# A nanobody against an N-acetyltransferase domain-containing protein

The target was an N-acetyltransferase domain-containing protein, possibly a single domain of it. The site combined a strand and loop near its N-terminus with neighbouring helices rich in alanine.

Target sequence: MDAPAALELRIVPANEATWDDLQTILTGTAGNCQCQRQRLGDRDWWHMPPSERGAILREETHCDDPRAAETIGLVAYDGDEPVAWCAVDRRSVFGRLRGSPVPWAGRDEDKDDDTVWAIACMIVRKGHRGRGHTYPLVAAAVEHARARGAAAIEGYPLLTAGSQVIWDELNVGALGPFTAAGFAEITHPTKRRLVMRLDL

Starting nanobody: QVQLVESGGGLVQAGGSLRLSCAASGSTFTFFFMGWYRQAPGKQREVVATSYGPGIPLYADSVKGRFTISRDNDKNTVDLQMNNLKPEDTADYYCRAGRFSSSGRSLDYWGQGTQVTVSS

The predicted pose of the binder on its target:
């Protein structure tokens, strides 16, 4: 197992990153999605072209605007290289989560509780994977939410042990980074999906 | 200005134990991670153990089961308990910590190092 890559990782709110750097992270399949899968319901998702998805993400991140009051995510750099992205915001902002069975199965949660935040999407740049970048990224997302008054933060990782996993399925994240950051399992609604939560 | 100061290094015989401590001077910050790294003569610096929060720490395979990292957020310290030491553990050991500024940018700090020598 290689050492975590935290040694030189610099993590900033996305408004302090350039749009070009974020687009460099979101190449290939991630570029088609622009991290909108968790925000958009199925009908809106299927009818929206990738260029429009990008425009929405640009507006939500406020890239190139260091004075912005809010942003939906974080960008990580290894030296000058943009290497990873994390979407983190109030759980209610992610419309797909509201309609998905995974976050809610077996729970009596208020879906509109804006004090609960979510890590909805993490993308590690093609060619930079397998270096442990999601460990500092999850830790940074926790502190980002805490600084903004979150009472709790959740993630919905995919179990990878003993199963075939494509990288697109890992956009929700693997379990390890969440357990390292102190999240606890709340429910295990499917064979491979968990609800992980950290009270703040 | 924040400084990380390591202590507890020294000479120890193989099979022995040593406890390293790292303290952040100057103020009380919440660090989103703290960790220990080492560099043996002529080798590249490598991670030994990291803590990204109150959860399970990460360890290099070479030290699993022998080393334990622990944090005290009230004192802003991170310790490394090193048991069953081997000559291969001989290195300069460095503390590292990361925090966020009020503007939300990550800031990274390194200590000056403490030397550990394990004799056979």
């Amino acid at each position: 197992m290689d050492a975590p890559a935290a040694l030189e990782l610099r993590i900033v709110p996305a408004n302090e990153a350039t749009w070009d750097d974020l687009q460099t992270i979101l190449t290939g399949t991630a570029g088609n999605c622009q991290c909108q899968r968790q925000r958009l319901g199925d009908r809106d998702w299927w009818h929206m072209p990738p260029s429009e998805r990008g425009a929405i993400l640009r507006e939500e991140t406020h890239c190139d605007d260091p004075r912005a009051a809010e942003t939906i995510g974080l960008v990580a750099y290894d030296g000058d290289e943009p290497v990873a992205w994390c979407a983190v915001d109030r759980r209610s902002v992610f419309g797909r989560l509201r309609g998905s069975p995974v976050p809610w199965a077996g729970r009596d949660e208020d879906k509109d509780d804006d004090t609960v935040w979510a890590i909805a999407c993490m993308i590690v740049r093609k060619g930079h994977r397998g270096r442990g970048h999601t460990y500092p990224l999850v830790a940074a997302a926790v502190e980002h939410a805490r600084a903004r008054g979150a009472a709790a933060i959740e993630g919905y990782p995919l179990l990878t042990a003993g199963s075939q996993v494509i990288w697109d399925e890992l956009n929700v994240g693997a379990l390890g980074p969440f357990t390292a950051a102190g999240f606890a399992e709340i429910t295990h609604p499917t064979k491979r999906r968990l609800v992980m939560r950290l009270d703040l | 200005q924040v400084q990380l100061v390591e202590s507890g290094g020294g000479l120890v015989q193989a099979g022995g134990s040593l406890r390293l401590s790292c303290a952040a001077s100057g103020s009380t910050f919440t660090f989103f991670f703290m960790g220990w790294y080492r560099q043996a003569p002529g080798k590249q610096r490598e991670v030994v153990a990291t803590s990204y929060g109150p959860g399970i720490p990460l360890y290099a395979d070479s030290v699993k089961g022998r080393f334990t990292i622990s944090r005290d957020n009230d004192k802003n310290t991170v310790d490394l308990q090193m048991n069953n030491l081997k000559p291969e553990d001989t290195a300069d050991y460095y503390c590292r910590a990361g925090r966020f500024s009020s503007s939300g940018r990550s800031l990274d700090y390194w200590g000056q190092g403490t030397q550990v020598t394990v004799s056979s």

All structures and outcomes here came from prediction, not from experiment. Numbering is sequential along each chain and follows no antibody scheme. Each trial altered the working design, the best binder up to that point, and was compared with it. Replaced residues always belong to the binder, and their contact partners to the target.

## CDR2 and the target's helices

Trial 1 introduced T30S+I56T+L58V. Thr30 had grazed target Glu143, Ile56 had shared a backbone hydrogen bond with Thr179, and Leu58 had rested against Tyr135. What followed for predicted binding was enhancement, and the variant became the working design. Thr56 and Val58 kept their predecessors' contacts, while Ser30 had no lasting partner. Binder Tyr52 gained target Ala180, and binder Val47 lost target Ala3. No single replacement could be credited.

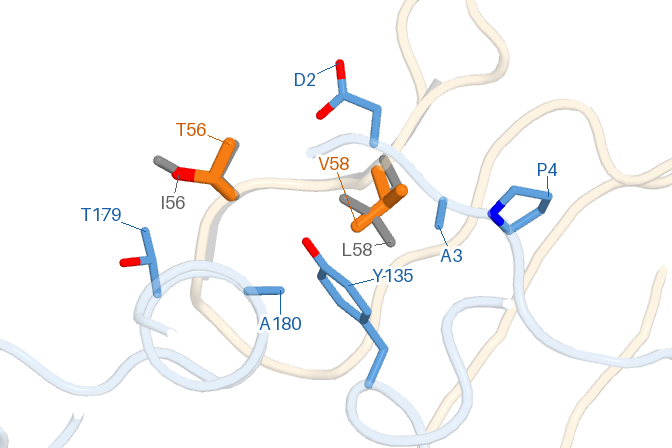
L58V and I56T near target Tyr135, Thr179 and Ala180, with old side chains gray, new ones orange and target residues blue. Throughout, dashed lines are the polar contacts of just the one model drawn; the text follows the consensus of the predictions, so the two can differ.

Trial 2 made T56D, where threonine had bonded to the backbone of target Thr179. The variant was expected to bind far more weakly than the working design. Asp56 only brushed Thr179 and Ala180, and binder Gly55 lost its backbone bond to Ala180. In CDR3, Ser106 gained a bond to target Leu9, while Arg105 stopped leaning on target Glu16. Exchanging a neutral, β-branched side chain for a charged one may have unsettled the CDR2 backbone.

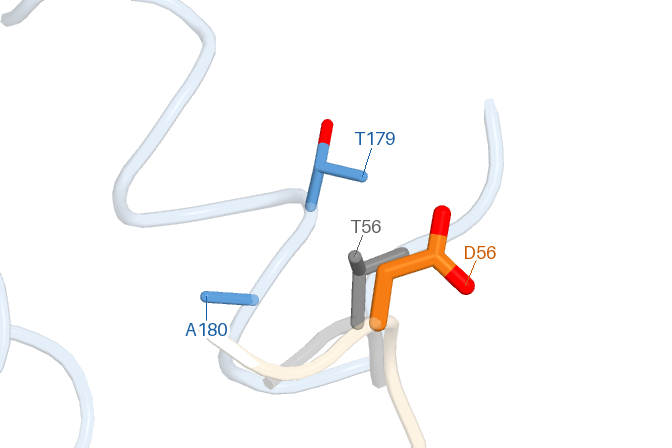
T56D beside target Thr179 and Ala180.

## CDR3, CDR2 and the target's N-terminal stretch

Trial 3 combined T56R+G104L+S106N. Thr56 had bonded to target Thr179, Gly104 had skimmed Ile11 through Pro13, and Ser106 had nestled against Ile11, hydrogen bonding to its backbone. The set was predicted to be highly detrimental. The binder could not be placed reliably, so the cause stayed unresolved.

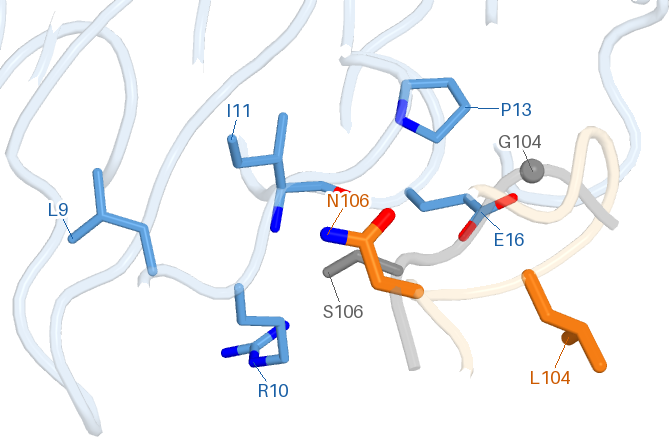
S106N and G104L near target Arg10, Ile11 and Pro13.

Trial 4 made S106R alone, replacing the serine bonded to target Ile11. With it applied, modelled binding was greatly reduced, and no dependable bound arrangement emerged. A small hydroxyl side chain can tuck in beside a strand's backbone, where arginine was probably too bulky.

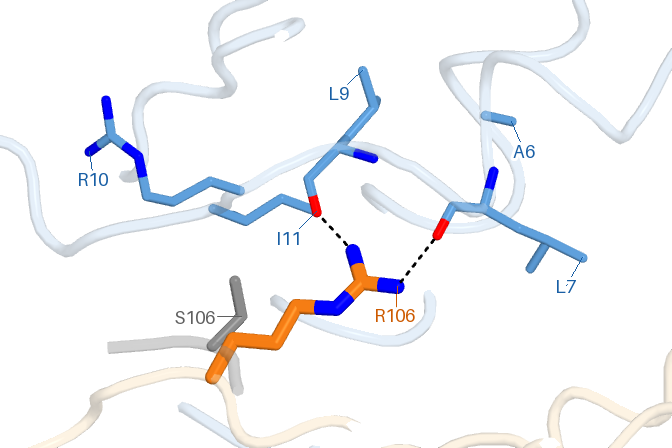
S106R near target Leu9, Arg10 and Ile11.

Trial 5 brought Y52F+P54N+G104Y. Tyr52 had covered target Tyr135, Pro136, Ala139 and Ala180, Pro54 had met Gly182, and Gly104 had lightly touched the strand. For predicted binding, the combination was severely detrimental. The complex was uncertain, and the lost hydroxyl, lost proline rigidity or added bulk could each have contributed.

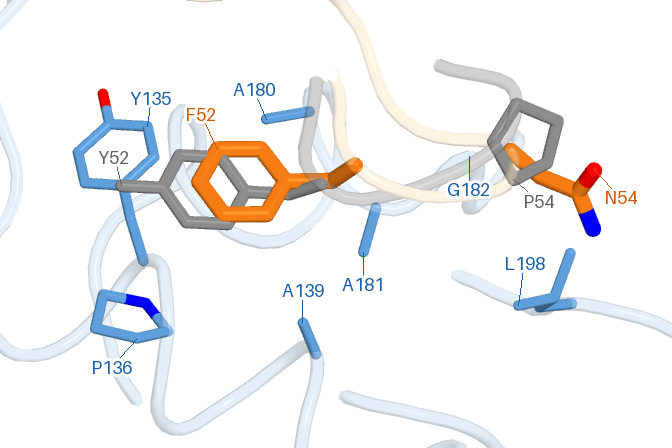
Y52F and P54N laid onto the earlier design's pose, near target Tyr135, Ala180 and Gly182.

Trial 6 changed the binder by R96L. Arg96 had lain against target Leu7 and bonded to the backbones of Ala6 and Leu7. A large computed impairment followed, with no trustworthy placement. Leucine's side chain cannot donate hydrogen bonds, so the binder likely lost a hold on this loop.

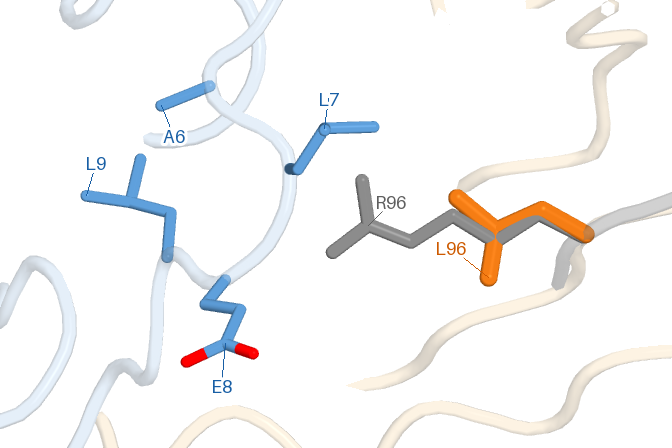
R96L laid onto the earlier design's pose, beside target Ala6 through Leu9.

## CDR1 and the neighbouring loops

Trial 7 made S30N, at a serine without a steady target partner. The variant was expected to bind more strongly and became the working design. Asn30 found no steady partner either, so the contacts did not explain the gain.

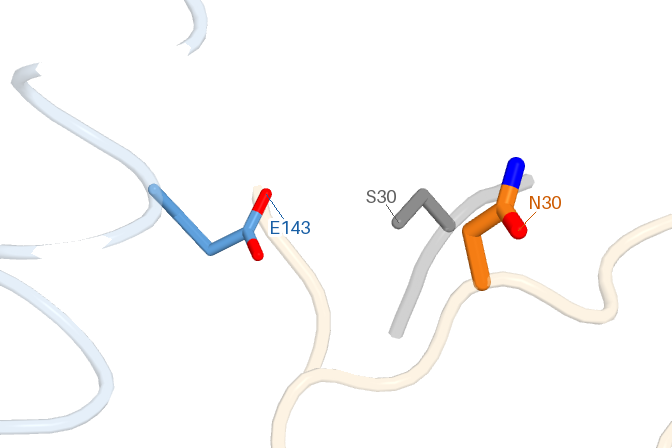
S30N with target Glu143.

Trial 8 joined T56M+V58Y+R105K. Thr56 had bonded to target Thr179, Val58 had touched Tyr135, and Arg105 had contacted Val12 and formed a salt bridge with Glu16. Together they were predicted to be very harmful, and the binding geometry was unresolved. Lysine kept the charge, but its shorter reach or the larger CDR2 side chains may have spoiled the fit.

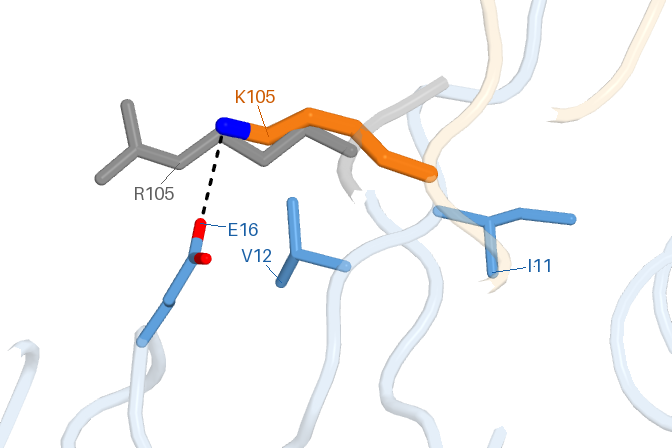
R105K near target Ile11, Val12 and Glu16.

Trial 9 applied N30T+F33Y+T56I. Asn30 had lacked a lasting contact, Phe33 had rested on target Leu9, and Thr56 had bonded to Thr179. With these replacements, computed binding was sharply reduced. Ile56 kept the bond, but neither Thr30 nor Tyr33 held the target steadily. Binder Trp110 lost target Leu7, and binder Arg96 traded its Ala6 bond for contact with Glu8. The added hydroxyl at 33 might have suited this nonpolar patch poorly, though it was not tested alone.

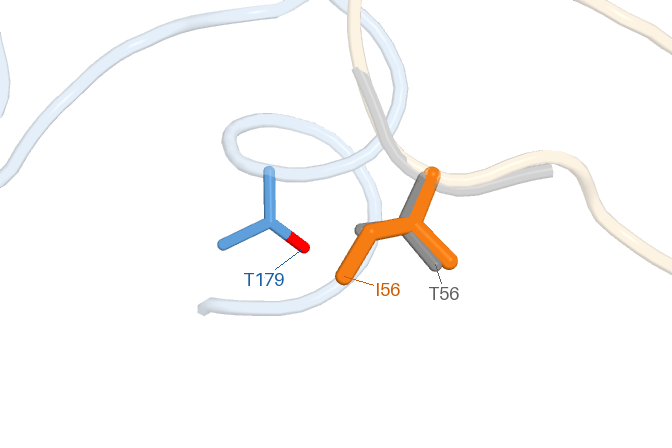
T56I beside target Thr179.

Trial 10 made F32S, where phenylalanine had pressed against target Ala139. As far as modelled binding went, it was strongly detrimental. No credible complex formed, perhaps because small, polar serine could not cover the hydrophobic helix surface.

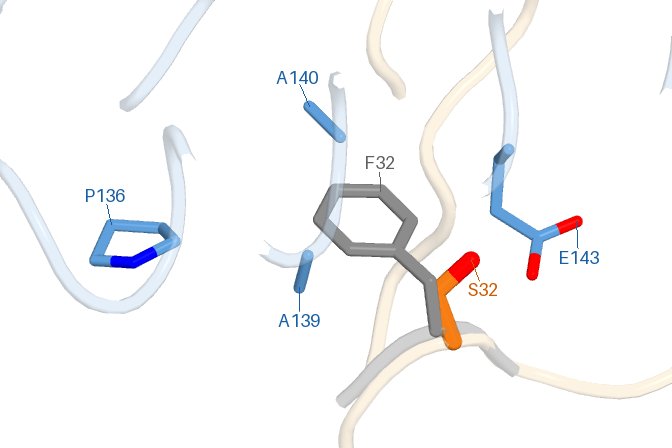
F32S laid onto the earlier design's pose, near target Pro136, Ala139 and Ala140.

Trial 11 changed the binder by F33Y+T56I+V58L, at residues that had met target Leu9, Thr179 and Tyr135, respectively. What followed was a large predicted impairment. Ile56 kept its bond and also leaned on Thr179, and Leu58 still reached Tyr135. Tyr33 again lost Leu9, however, and binder Tyr52, Arg96 and Trp110 lost their respective contacts with target Ala180, Ala6 and Leu7. The recurring losses near the target's N-terminus cast suspicion on F33Y without isolating it.

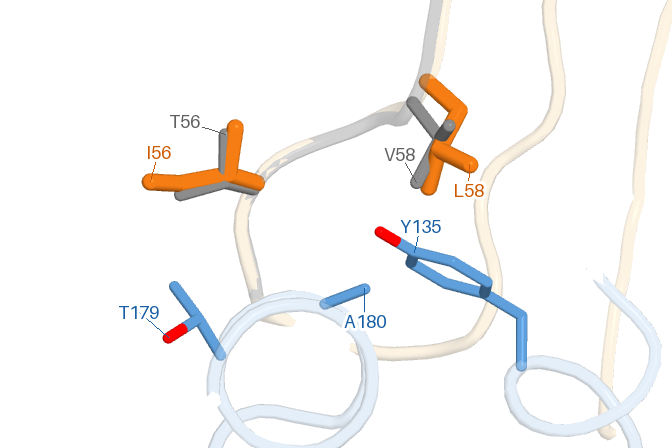
V58L and T56I near target Tyr135, Thr179 and Ala180.

## The helix face around target Ala139

Trial 12 combined Y52R+T56N+R96K. Tyr52 had spanned the target's helices, while Thr56 and Arg96 had bonded to the backbones of Thr179 and Ala6. The set was predicted to be deeply detrimental, leaving the binder's position uncertain. Placing a charge against a nonpolar surface was one plausible cause among several.

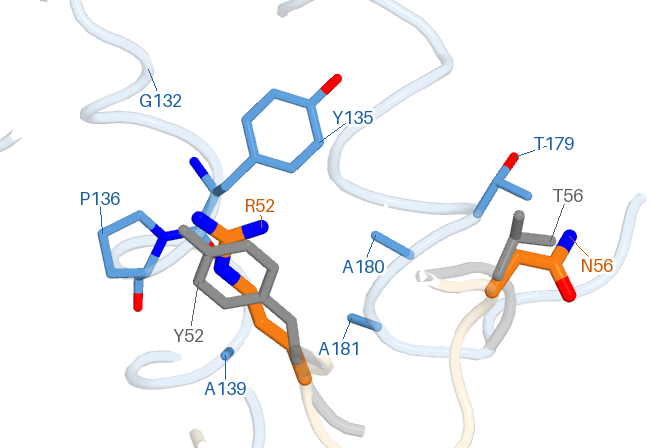
Y52R and T56N laid onto the earlier design's pose, near target Tyr135, Ala139 and Thr179.

Trial 13 made F100M, where the ring had sat against target Ala140 and Glu143. With it applied, predicted binding was enhanced, and the replacement joined the working design. Met100 touched the same residues. Its flexible, nonpolar chain may have followed the helix surface more closely than a rigid ring.

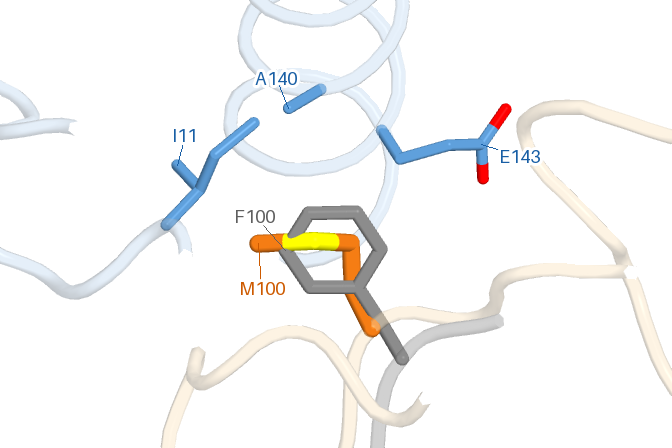
F100M near target Ile11, Ala140 and Glu143.

Trial 14 introduced F32I+M100H+S106H. Phe32 by then contacted target Ile11, Pro136, Ala139 and Ala140, Met100 lay on Ala140 and Glu143, and Ser106 bonded to Ile11. For computed binding, the combination was very damaging. No reliable structure showed why, though the helix and strand contacts could both have suffered.

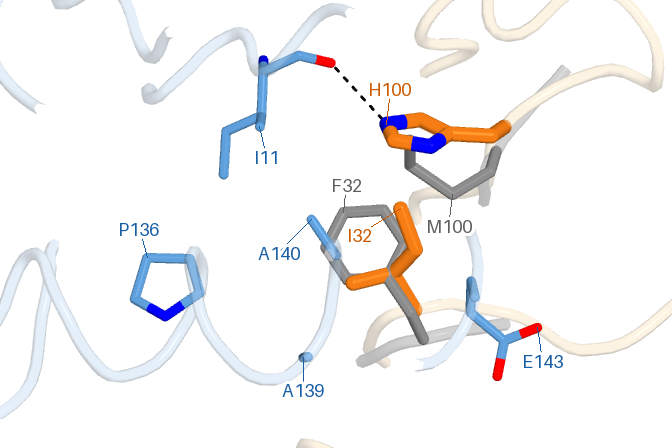
F32I and M100H near target Ile11, Ala139, Ala140 and Glu143.

Trial 15 changed the binder by F32H, replacing the ring that bridged target Ile11 and the helix. A steep drop in predicted binding followed, with no settled orientation. Histidine kept a ring but was smaller and more polar. Together with F32S, this suggested a need for hydrophobic bulk.

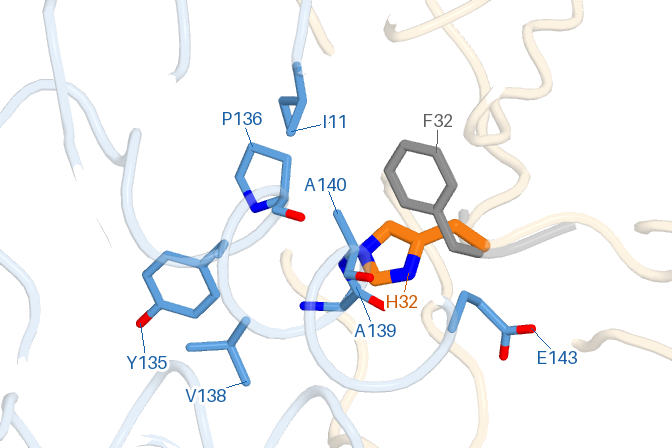
F32H laid onto the earlier design's pose, near target Ile11, Pro136 and Ala139.

Trial 16 made Y52H, at the tyrosine covering target Tyr135, Pro136, Ala139 and Ala180. The variant was expected to bind much more weakly and could not be positioned with confidence. The smaller, more polar ring probably matched this broad nonpolar patch less well.

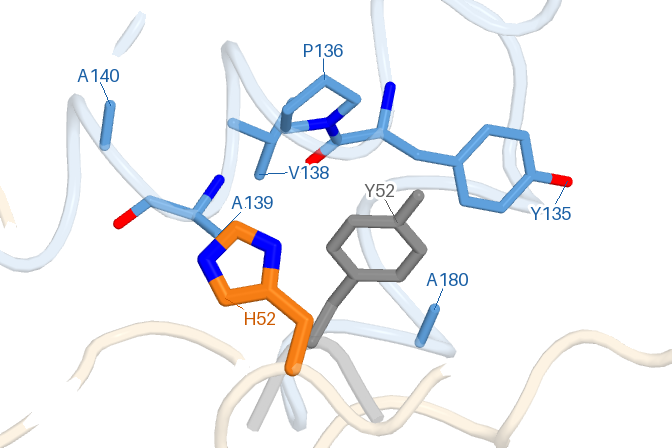
Y52H laid onto the earlier design's pose, near target Tyr135, Pro136, Ala139 and Ala180.

## The edges of the site

Trial 17 made S103V, where serine had only grazed target Pro13 and Glu16. It was predicted to be neutral and was not carried forward. Val103 made equally faint contact, which probably explained the tolerance, although binder Arg96 lost its bond to target Leu7.

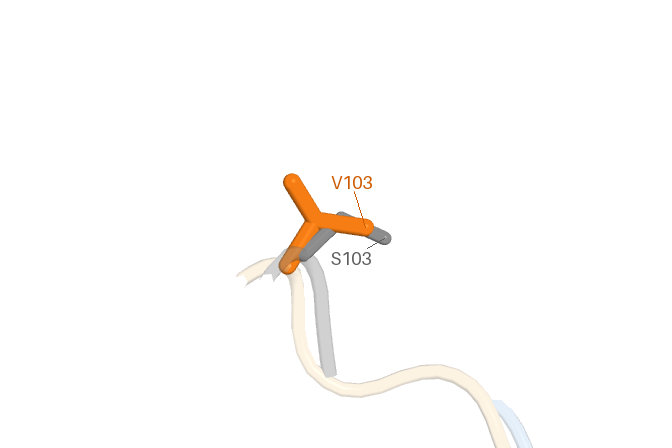
S103V, with no target residue close enough to be drawn.

Trial 18 made T56I alone, at the threonine bonded to target Thr179. With it applied, modelled binding was roughly maintained, and the working design kept Thr56. Ile56 preserved the backbone bond, suggesting that either neutral, β-branched residue served. By inference, the outcomes of trials 1, 9 and 11 owed more to their other replacements.

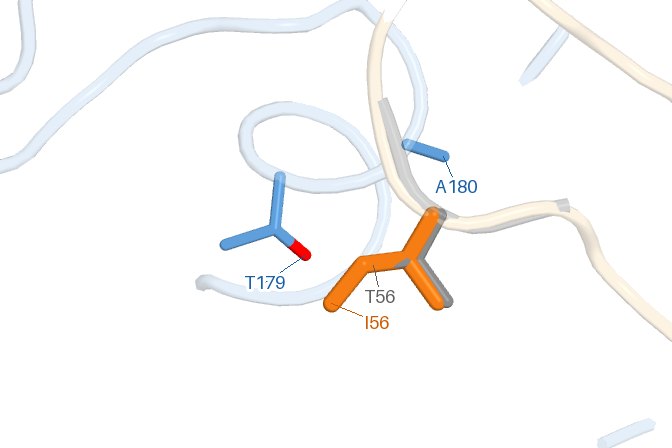
T56I beside target Thr179 and Ala180.

## The whole interface

The best design carried T30N+I56T+L58V+F100M relative to the start. It was predicted to bind far better than the starting nanobody, with a confidently modelled interface.

Final sequence: QVQLVESGGGLVQAGGSLRLSCAASGSTFNFFFMGWYRQAPGKQREVVATSYGPGTPVYADSVKGRFTISRDNDKNTVDLQMNNLKPEDTADYYCRAGRMSSSGRSLDYWGQGTQVTVSS

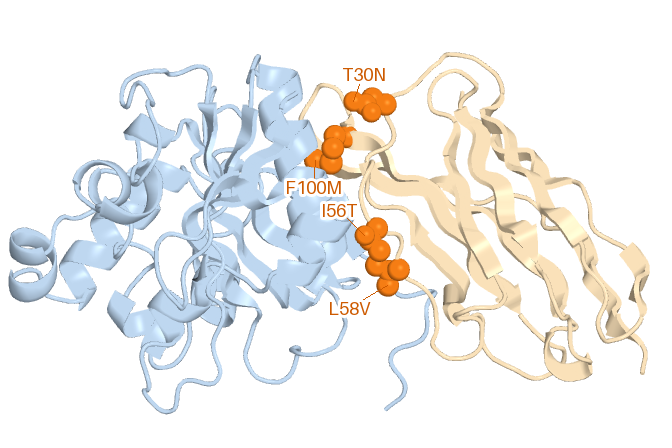
The final complex, with the target pale blue, the binder pale orange and side chains that differ from the start as orange spheres.

The predictions favored a hydrophobic centre, with binder Phe32 and Tyr52 spreading large aromatic rings over the helix face around target Ala139. Beside them, flexible methionine fared better than phenylalanine at binder position 100. Binder Val58 met target Tyr135, though its benefit was never isolated, and Asn30 was preferred to serine without evident contact.

Around that centre, they favored hydrogen bonds to the target's backbone: binder Gly55 to Ala180, threonine or isoleucine at 56 to Thr179, Arg96 to Leu7, and small Ser106 to Ile11. Binder Arg105 added a salt bridge to target Glu16. The predictions argued against smaller, polar residues at 32 and 52, aspartate at 56, leucine at 96 and a bulky arginine at 106, and more tentatively against tyrosine at 33.